# Mutating a minibinder against lumazine synthase

The target is 6,7-dimethyl-8-ribityllumazine synthase from Methanobrevibacter smithii.

Target sequence: MAKYNIGAVVAEFNYDITQMMLGLAKEEAKSRDCEITQVVTVPGVFDMALAIKKLLEKDEIDAVITLGAVIEGATDHDQIVAQHASRKIADLSLEYEKPVALGISGPGMTRLDAHKRVDYGKRAVEAAIKMCDRLNEI

Starting binder sequence: SSEEEQEAEDEANGRASLKTLRVLIAVSKEGIPKDKIFIKQAKAEVKKAKREGASKAALQNAKDQLAMKKQILINFKEAYRDSLAEYQARQ

Modelled complex:
């Protein structure tokens, strides 16, 4: 029986990267006696908020992670939209009182650092589990 | 454990752990045949759009989807090849 049940929202954009992130996220959850029990794919990073909300509404989900990659060369407008999306995600976390951890690689990362980019999936799971633990201690 | 010590050393040296490499090998290996199917489907969508006289925008979107899926295949093959080579070099 898993310690925490985690939902994952995964971007289809840059599918190669986000699938590798998901693989590492699943391995990290397993290593911490947790499980990623639901995976929802969405077109891109900016389409995540509704899926996050639906997962957070489920009583059996203790936390949500997001897995995505922003394209290298994104415009200033894309950066502003990403900031607003991140703020909306934080609002959902507060509204549902469940951790939402971001595993979104930022712009400017190159393909040459692929393993570092995919490590964000592992980090997102680690952060989500730590927050679940901290919230249980309050 | 010695595995945890190796992972810390790998991180300090800026390289992937053996566990990370195993995951990358597995995911990229599985991604290759799946993406080939997506490419075939995307090619069919381009042909359908041409045959049916789709708008310029709809045809361009189908072509962009095909191009994206072709690039994803290249990326999976590179990830598989590079991860496997590095994993084997550490054995």
């Amino acid at each position: 029986m898993a310690k925490y049940n985690i939902g994952a929202v995964v971007a289809e954009f840059n599918y190669d990267i986000t699938q590798m992130m998901l693989g590492l996220a699943k391995e990290e959850a397993k290593s911490r006696d947790c499980e990623i029990t639901q995976v929802v794919t969405v077109p891109g990073v900016f389409d995540m908020a509704l899926a996050i909300k639906k997962l957070l509404e489920k009583d059996e989900i203790d936390a949500v992670i997001t897995l995505g990659a922003v394209i290298e060369g994104a415009t200033d407008h894309d950066q502003i939209v990403a900031q607003h999306a991140s703020r909306k995600i934080a609002d959902l976390s507060l509204e549902y009182e469940k951790p939402v951890a971001l595993g979104i690689s930022g712009p400017g990362m190159t393909r040459l650092d692929a393993h570092k980019r995919v490590d964000y999936g592992k980090r997102a799971v680690e952060a989500a589990i730590k927050m679940c633990d901290r919230l249980n201690e309050i | 454990s010695s595995e945890e010590e190796q992972e810390a050393e790998d991180e300090a040296n800026g390289r992937a752990s053996l566990k990370t490499l195993r995951v990358l090998i597995a995911v990229s290996k599985e991604g290759i045949p799946k993406d080939k199917i997506f490419i075939k489907q995307a090619k069919a969508e381009v042909k359908k759009a041409k045959r049916e006289g789709a708008s310029k925008a709809a045809l361009q979107n189908a072509k962009d989807q095909l191009a994206m899926k072709k690039q994803i295949l290249i990326n999976f093959k590179e990830a598989y090849r590079d991860s496997l080579a590095e994993y084997q070099a550490r054995q």

All structures and binding changes here are computed predictions, not measurements.

## Design 1

Q: The binder's Arg15 sits in a loop and grazes the target's His115. Is R15T predicted to damage the interface?

A: Yes, binding is expected to suffer greatly, so the starting binder remains the parent. The mutant cannot be placed reliably on the target. So light a contact hardly explains the loss, though a β-branched threonine might alter the shape of the loop.

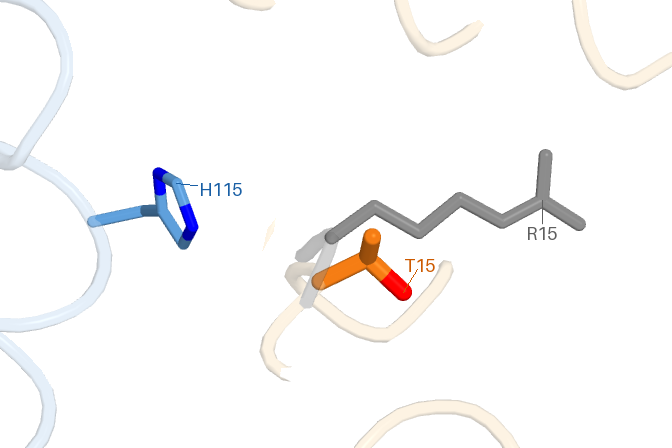
R15T beside target His115, with the old side chain in gray, the new one in orange and the target in blue. In every panel, a dashed line is a polar contact in that particular model; the text goes by what most predictions agree on, which may be fewer bonds.

## Design 2

Q: The binder's loop residue Ala16 rests on target His115. In helix 3, its Ile72 touches target Asp16, and its Phe76 touches target Tyr15 and Asp16. Say we introduce A16L, I72H and F76N. Gain, loss, or no real change in binding?

A: A large predicted loss, and the parent stays. No dependable pose emerges. Trading two hydrophobic side chains for more polar ones may weaken the packing of helix 3, but the three mutations cannot be judged separately.

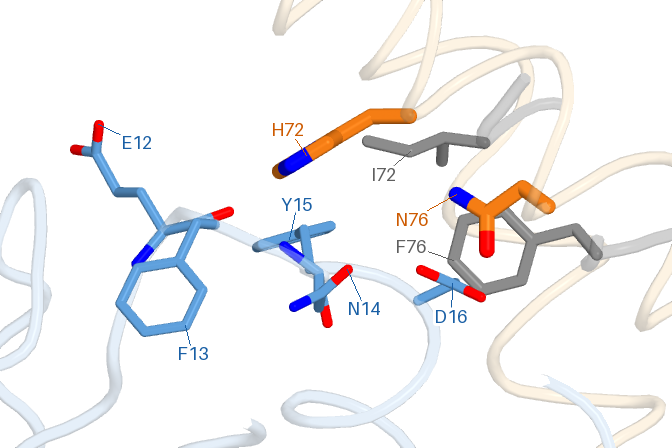
I72H and F76N near target Phe13, Tyr15 and Asp16.

## Design 3

Q: In binder helix 2, Val23 lies against target Gly23, Leu24 and Glu27, and Val27 against target Gln19 and Met20. Met68, in binder helix 3, meets target Phe13. Would V23S, V27L and M68Q compromise the binder's hold?

A: Yes, severely, according to the prediction, and the parent is kept. The new contacts are uncertain. Serine and glutamine bring polar groups to packing positions, while leucine may fit poorly in a space that suits valine. Any of these could contribute.

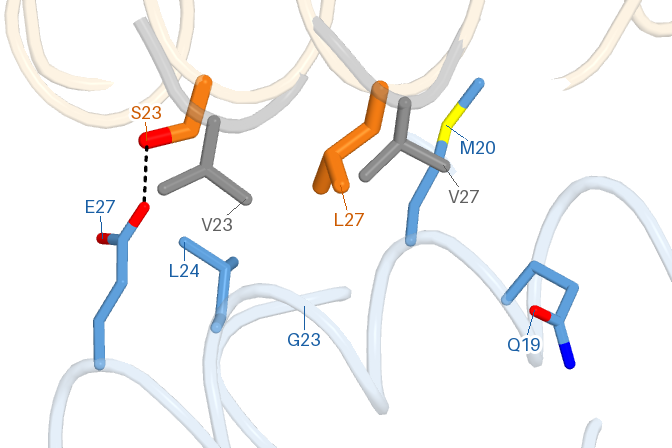
V23S and V27L with target Gln19, Met20, Gly23, Leu24 and Glu27.

## Design 4

Q: Binder Glu9, in helix 1, has no lasting contact with the target. Binder Val23 covers target Gly23, Leu24 and Glu27, and binder Ile72 meets target Asp16. Following E9Y, V23I and I72N, how does the design compare with the parent?

A: It is predicted to bind far worse and is set aside. Its position on the target is unresolved. Glycine lets a neighboring helix come very close, so isoleucine's extra carbon may crowd target Gly23. Asparagine may also pack less well than the isoleucine it replaces.

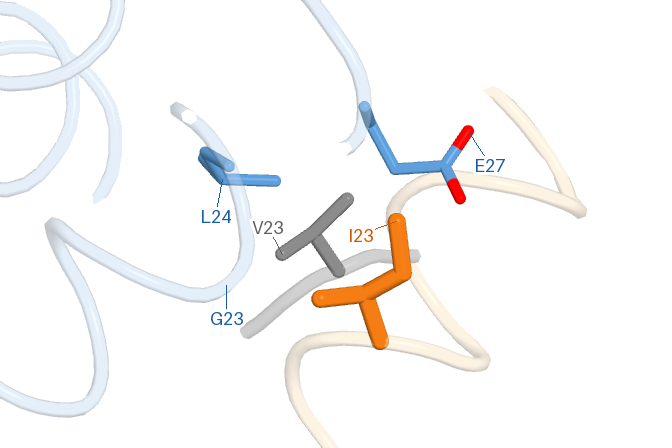
V23I facing target Gly23, Leu24 and Glu27.

## Design 5

Q: The binder's Gln6 in helix 1 and Gln60 in helix 3 make no consistent target contact, whereas its Val23 faces target Gly23, Leu24 and Glu27. Do Q6D, V23I and Q60M make a better binder?

A: No, a worse one in the prediction, and the parent stands. Again there is no trustworthy pose. V23I is shared with the previous design and is the only interface mutation here, which points toward a tight fit around valine. Indirect effects of the other two remain possible.

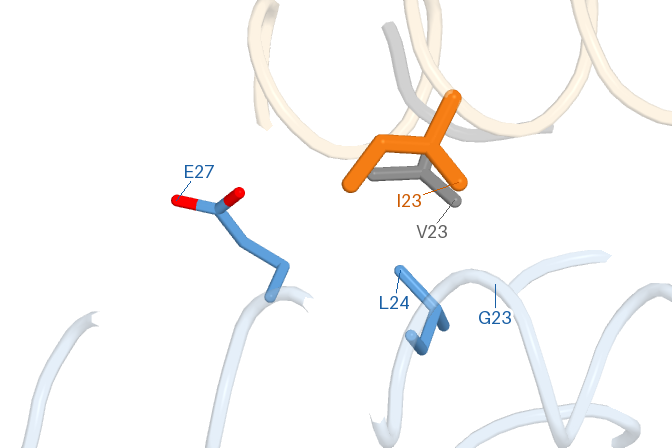
V23I in this design, with target Gly23, Leu24 and Glu27.

## Design 6

Q: Binder Leu24, in helix 2, touches target Met20 and His115. Binder Val27 meets target Gln19 and Met20, and binder Phe76 meets target Tyr15 and Asp16. Is the combination of L24M, V27Q and F76Y affinity-enhancing, affinity-reducing or affinity-neutral?

A: Strongly affinity-reducing, as modelled, so none is kept. The binding mode is unclear. Glutamine may be a poor partner for the nonpolar target Met20, and tyrosine adds a hydroxyl that could be costly to bury.

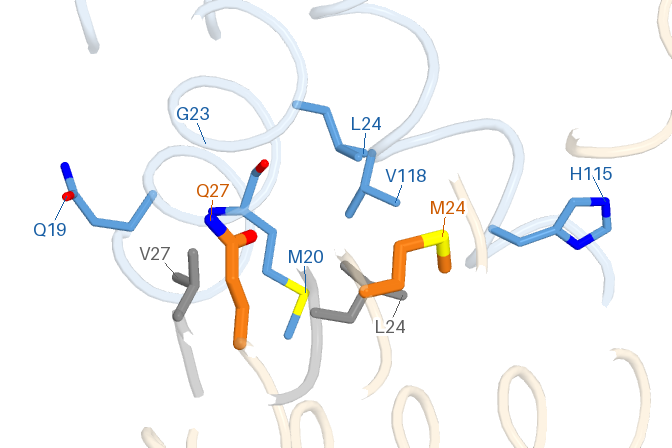
L24M and V27Q near target Gln19, Met20, His115 and Val118.

## Design 7

Q: The binder's Leu24 lies between target Met20 and His115. Does L24F, on its own, damage the interface?

A: No, it is predicted to benefit binding, and this design becomes the parent. Binder Phe24 keeps the contact with target Met20 and now reaches target Leu24 and Val118 in place of His115. The broad aromatic ring probably fills this hydrophobic patch more completely than leucine does. As the only mutation, L24F can take the credit.

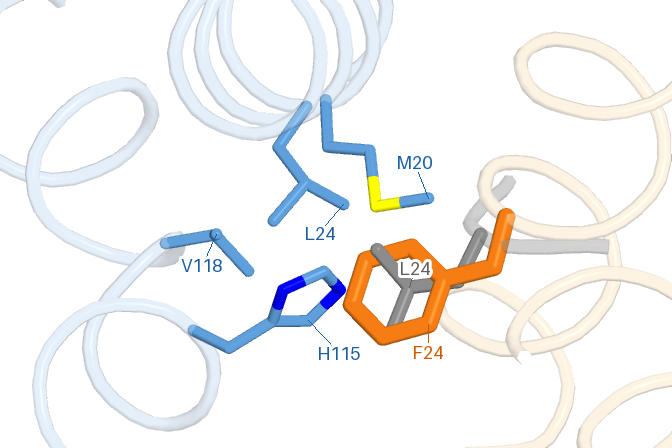
L24F among target Met20, Leu24, His115 and Val118.

## Design 8

Q: Along helix 2 of the new parent, Thr20 touches target Leu24, Val23 touches target Gly23 and Leu24, and Ser28 just brushes target Met20. Say we make T20R, V23Q and S28A. Gain, loss, or no real change?

A: A large computed loss, leaving the parent unchanged. The modelled pose is too doubtful for its contacts to be trusted. A long, polar glutamine could disrupt the close fit at binder position 23, in line with the other designs that replace this valine, but its effect is not isolated.

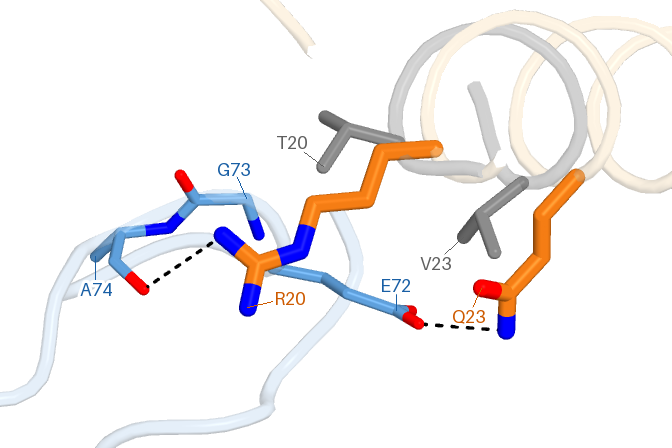
T20R and V23Q, with the parent superimposed on the new pose and target Glu72, Gly73 and Ala74 drawn.

## Design 9

Q: Binder Lys19, in helix 2, lightly touches target Glu27, and binder Thr20 rests on target Leu24. Binder Asn75, in helix 3, sits against target Asp16 and hydrogen-bonds to it. Would K19H, T20V and N75K compromise the hold on the target?

A: Yes, the hold is expected to weaken sharply, and the mutations are dropped. No clear arrangement of the complex is found. Lysine might seem a natural partner for aspartate, but its long chain may fail to reproduce the hydrogen bond of the short asparagine. The helix 2 mutations could matter too.

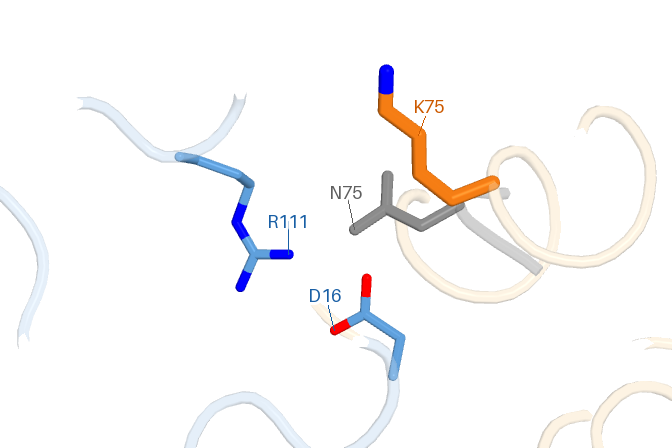
N75K with target Asp16 and Arg111.

## Design 10

Q: Binder Phe24 covers target Met20, Leu24 and Val118, binder Val27 touches target Gln19 and Met20, and binder Asn75 hydrogen-bonds to target Asp16. Following F24R, V27L and N75T, how does binding compare with the parent's?

A: It is predicted to be far worse, so the parent is retained. The new contacts cannot be assigned with confidence. Arginine would put a charge on the hydrophobic patch, and threonine may be too short to bond with target Asp16. V27L, present in an earlier losing design, may add to the cost.

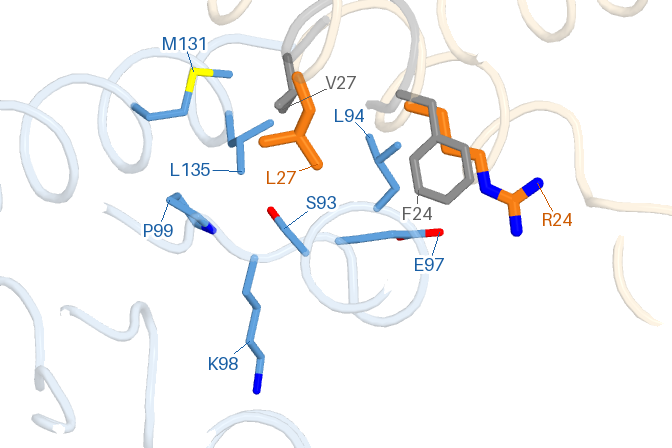
F24R and V27L, with the parent superimposed on the new pose and target residues including Leu94, Glu97, Met131 and Leu135.

## Design 11

Q: In the parent, loop residue Ala16 no longer touches the target consistently. Binder Thr20 meets target Leu24, and binder Ile72 meets target Tyr15 and Asp16. Do A16P, T20K and I72T make a better binder?

A: Yes, they are predicted to, and all three carry forward. Binder Lys20 still lies along target Leu24, and adds a hydrogen bond to the backbone of target His115 and a salt bridge with target Asp119. Binder Pro16 settles against target His115, while binder Thr72 keeps the contacts that isoleucine made.

Lysine plausibly suits this site because its hydrocarbon stem can pack while its charged tip reaches polar partners. Proline may also stiffen the loop. The gain belongs to the set, and comes even though binder Glu11 now sits near target Asp119, another negative charge.

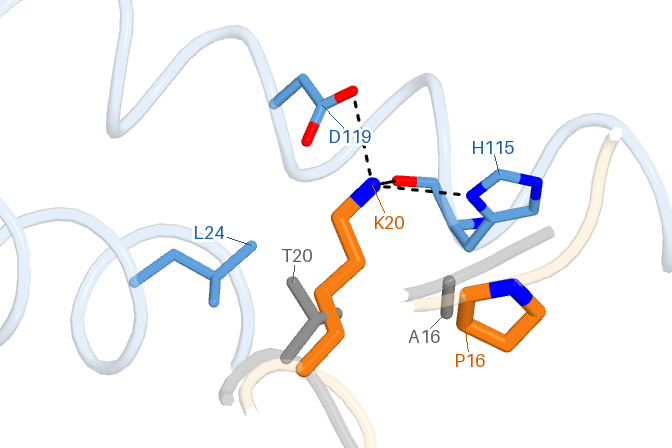
A16P and T20K with target Leu24, His115 and Asp119.

## Design 12

Q: The binder's Glu4 and Glu9 in helix 1 and Asp35 in helix 2 all lack stable target contacts. How would you categorise E4A, E9I and D35S together: affinity-enhancing, affinity-reducing or affinity-neutral?

A: Affinity-enhancing in the prediction, making this design the parent. None of the new residues engages the target steadily either, so their contacts do not explain the gain. Reduced negative charge or a change in helix stability might act indirectly.

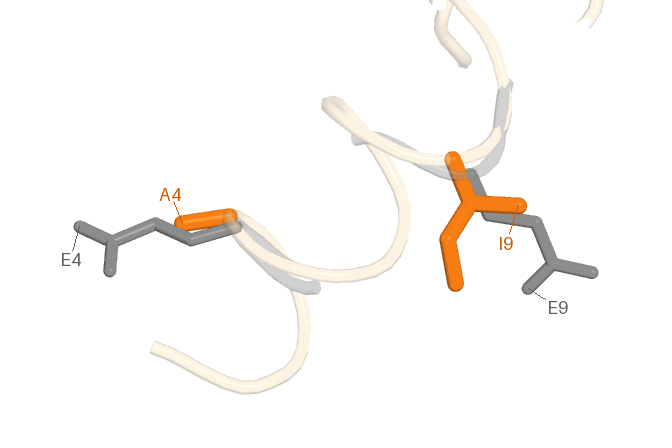
E4A and E9I, with no target residue near enough to be drawn.

## Design 13

Q: The backbone of binder Gly14, in the loop, hydrogen-bonds to target His115. Binder Lys20 lies against target Leu24 and His115, hydrogen-bonds to that histidine and pairs with target Asp119. Binder Asn75 bonds to target Asp16. Do G14L, K20N and N75K damage the interface?

A: Yes, binding is expected to suffer, and the parent stays. Binder Leu14 only skims target Leu112 and His115. Binder Asn20 still touches target Leu24 and finds a hydrogen bond to target Lys122, but loses lysine's links to target His115 and Asp119. Binder Lys75 touches target Asp16 without a hydrogen bond and lies near the positive target Arg111.

The binder's Pro16 and Phe24 also lose touch with target His115. A new salt bridge from binder Glu11 to target Lys116 apparently cannot offset this loosening, although the blame cannot be divided among the mutations.

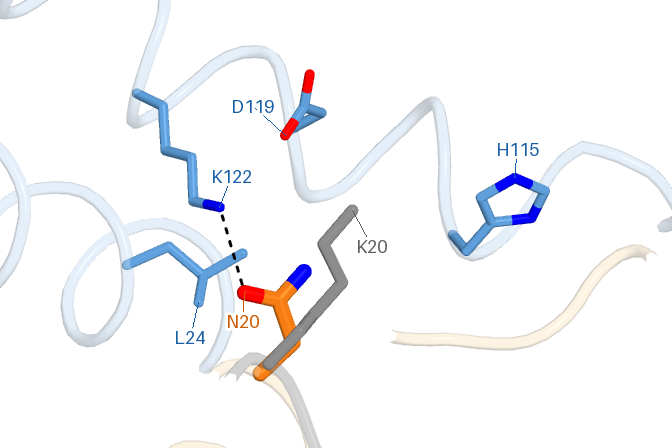
K20N with target Leu24, His115, Asp119 and Lys122.

## Design 14

Q: Binder Asn75 nestles against target Asp16 and hydrogen-bonds to it. Say we introduce N75E alone. Gain, loss, or no real change in binding?

A: A predicted loss, so asparagine stays. Binder Glu75 forms a salt bridge with target Arg111, but gives up the hydrogen bond and puts a negative charge beside target Asp16. With opposite charges so close on the target, either glutamate or lysine risks repulsion, which may be why the neutral amide fares best.

Other contacts shift too. Binder Thr72 moves from target Tyr15 to Asp16, and binder Glu7 pairs with target Lys122. Hydrogen bonding to target His115 is lost from binder Gly14 and reduced from binder Lys20.

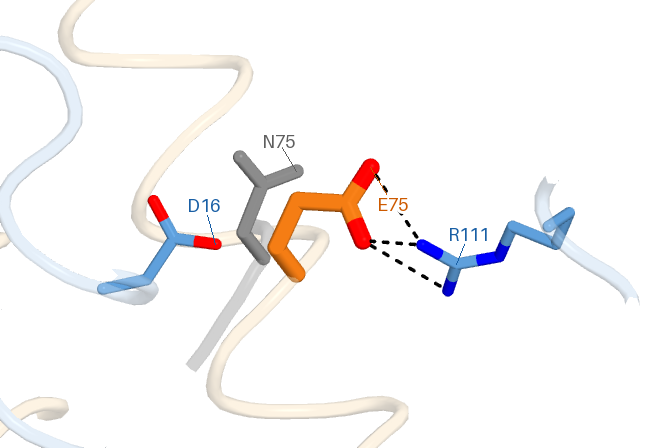
N75E with target Asp16 and Arg111.

## Design 15

Q: Binder Glu11, in helix 1, lies near the similarly charged target Asp119. Binder Phe24 touches target Met20, His115 and Val118, and binder Val27 touches target Gln19 and Met20. Would E11S, F24M and V27W compromise the binder's hold?

A: Yes, the computed hold is far weaker, and the parent is kept. The mutant has no well-defined pose. Any relief from removing the negative charge is probably outweighed by losing the aromatic ring at position 24, forcing a bulky tryptophan into position 27, or both.

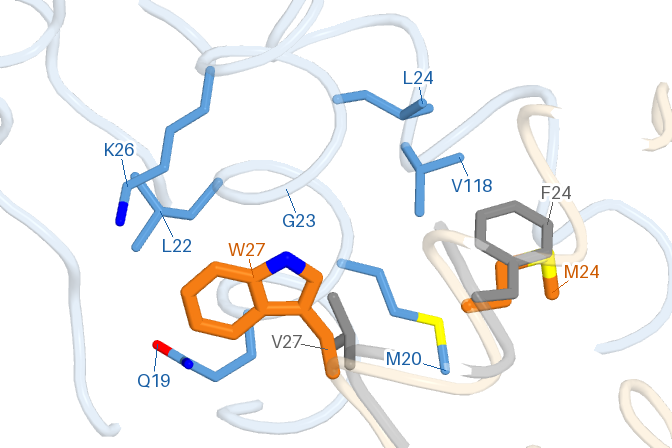
F24M and V27W near target Gln19, Met20, Gly23, Leu24 and Val118.

## What the target wants

Design 12 is the best overall, with a confidently modelled interface and far better predicted binding than the start. It carries E4A, E9I, A16P, T20K, L24F, D35S and I72T.

Final sequence: SSEAEQEAIDEANGRPSLKKLRVFIAVSKEGIPKSKIFIKQAKAEVKKAKREGASKAALQNAKDQLAMKKQTLINFKEAYRDSLAEYQARQ

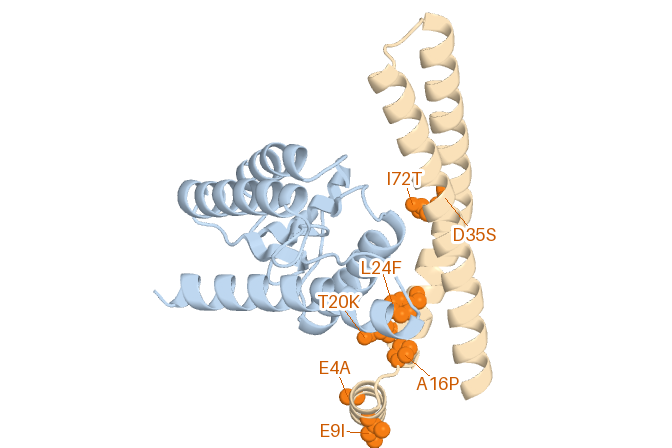
The final complex, with the target in pale blue, the binder in pale orange and side chains that differ from the start as orange spheres.

The predictions favor a hydrophobic face on binder helix 2, with phenylalanine at position 24 against target Met20, His115 and Val118. Compact valines appear to suit position 23, over target Gly23 and Leu24, and position 27, over target Gln19 and Met20. At the edge of this patch, the predictions favor binder Lys20 reaching target His115 and Asp119, with the loop's Gly14 and Pro16 engaging the same histidine.

On binder helix 3, they favor a neutral hydrogen-bond donor, Asn75, facing target Asp16, beside the aromatic Phe76 on target Tyr15, Asp16, Gln19 and Met20. Around these, binder Met68 meets target Phe13, binder Thr72 and Phe38 (from helix 2) meet target Tyr15, and binder Asp82 pairs with target Arg111.

The predictions argue against a charge at binder position 75 and against threonine at position 15. They also disfavor replacing the binder's Val23, Phe24, Val27 or Phe76, although that evidence comes entirely from designs with several mutations at once.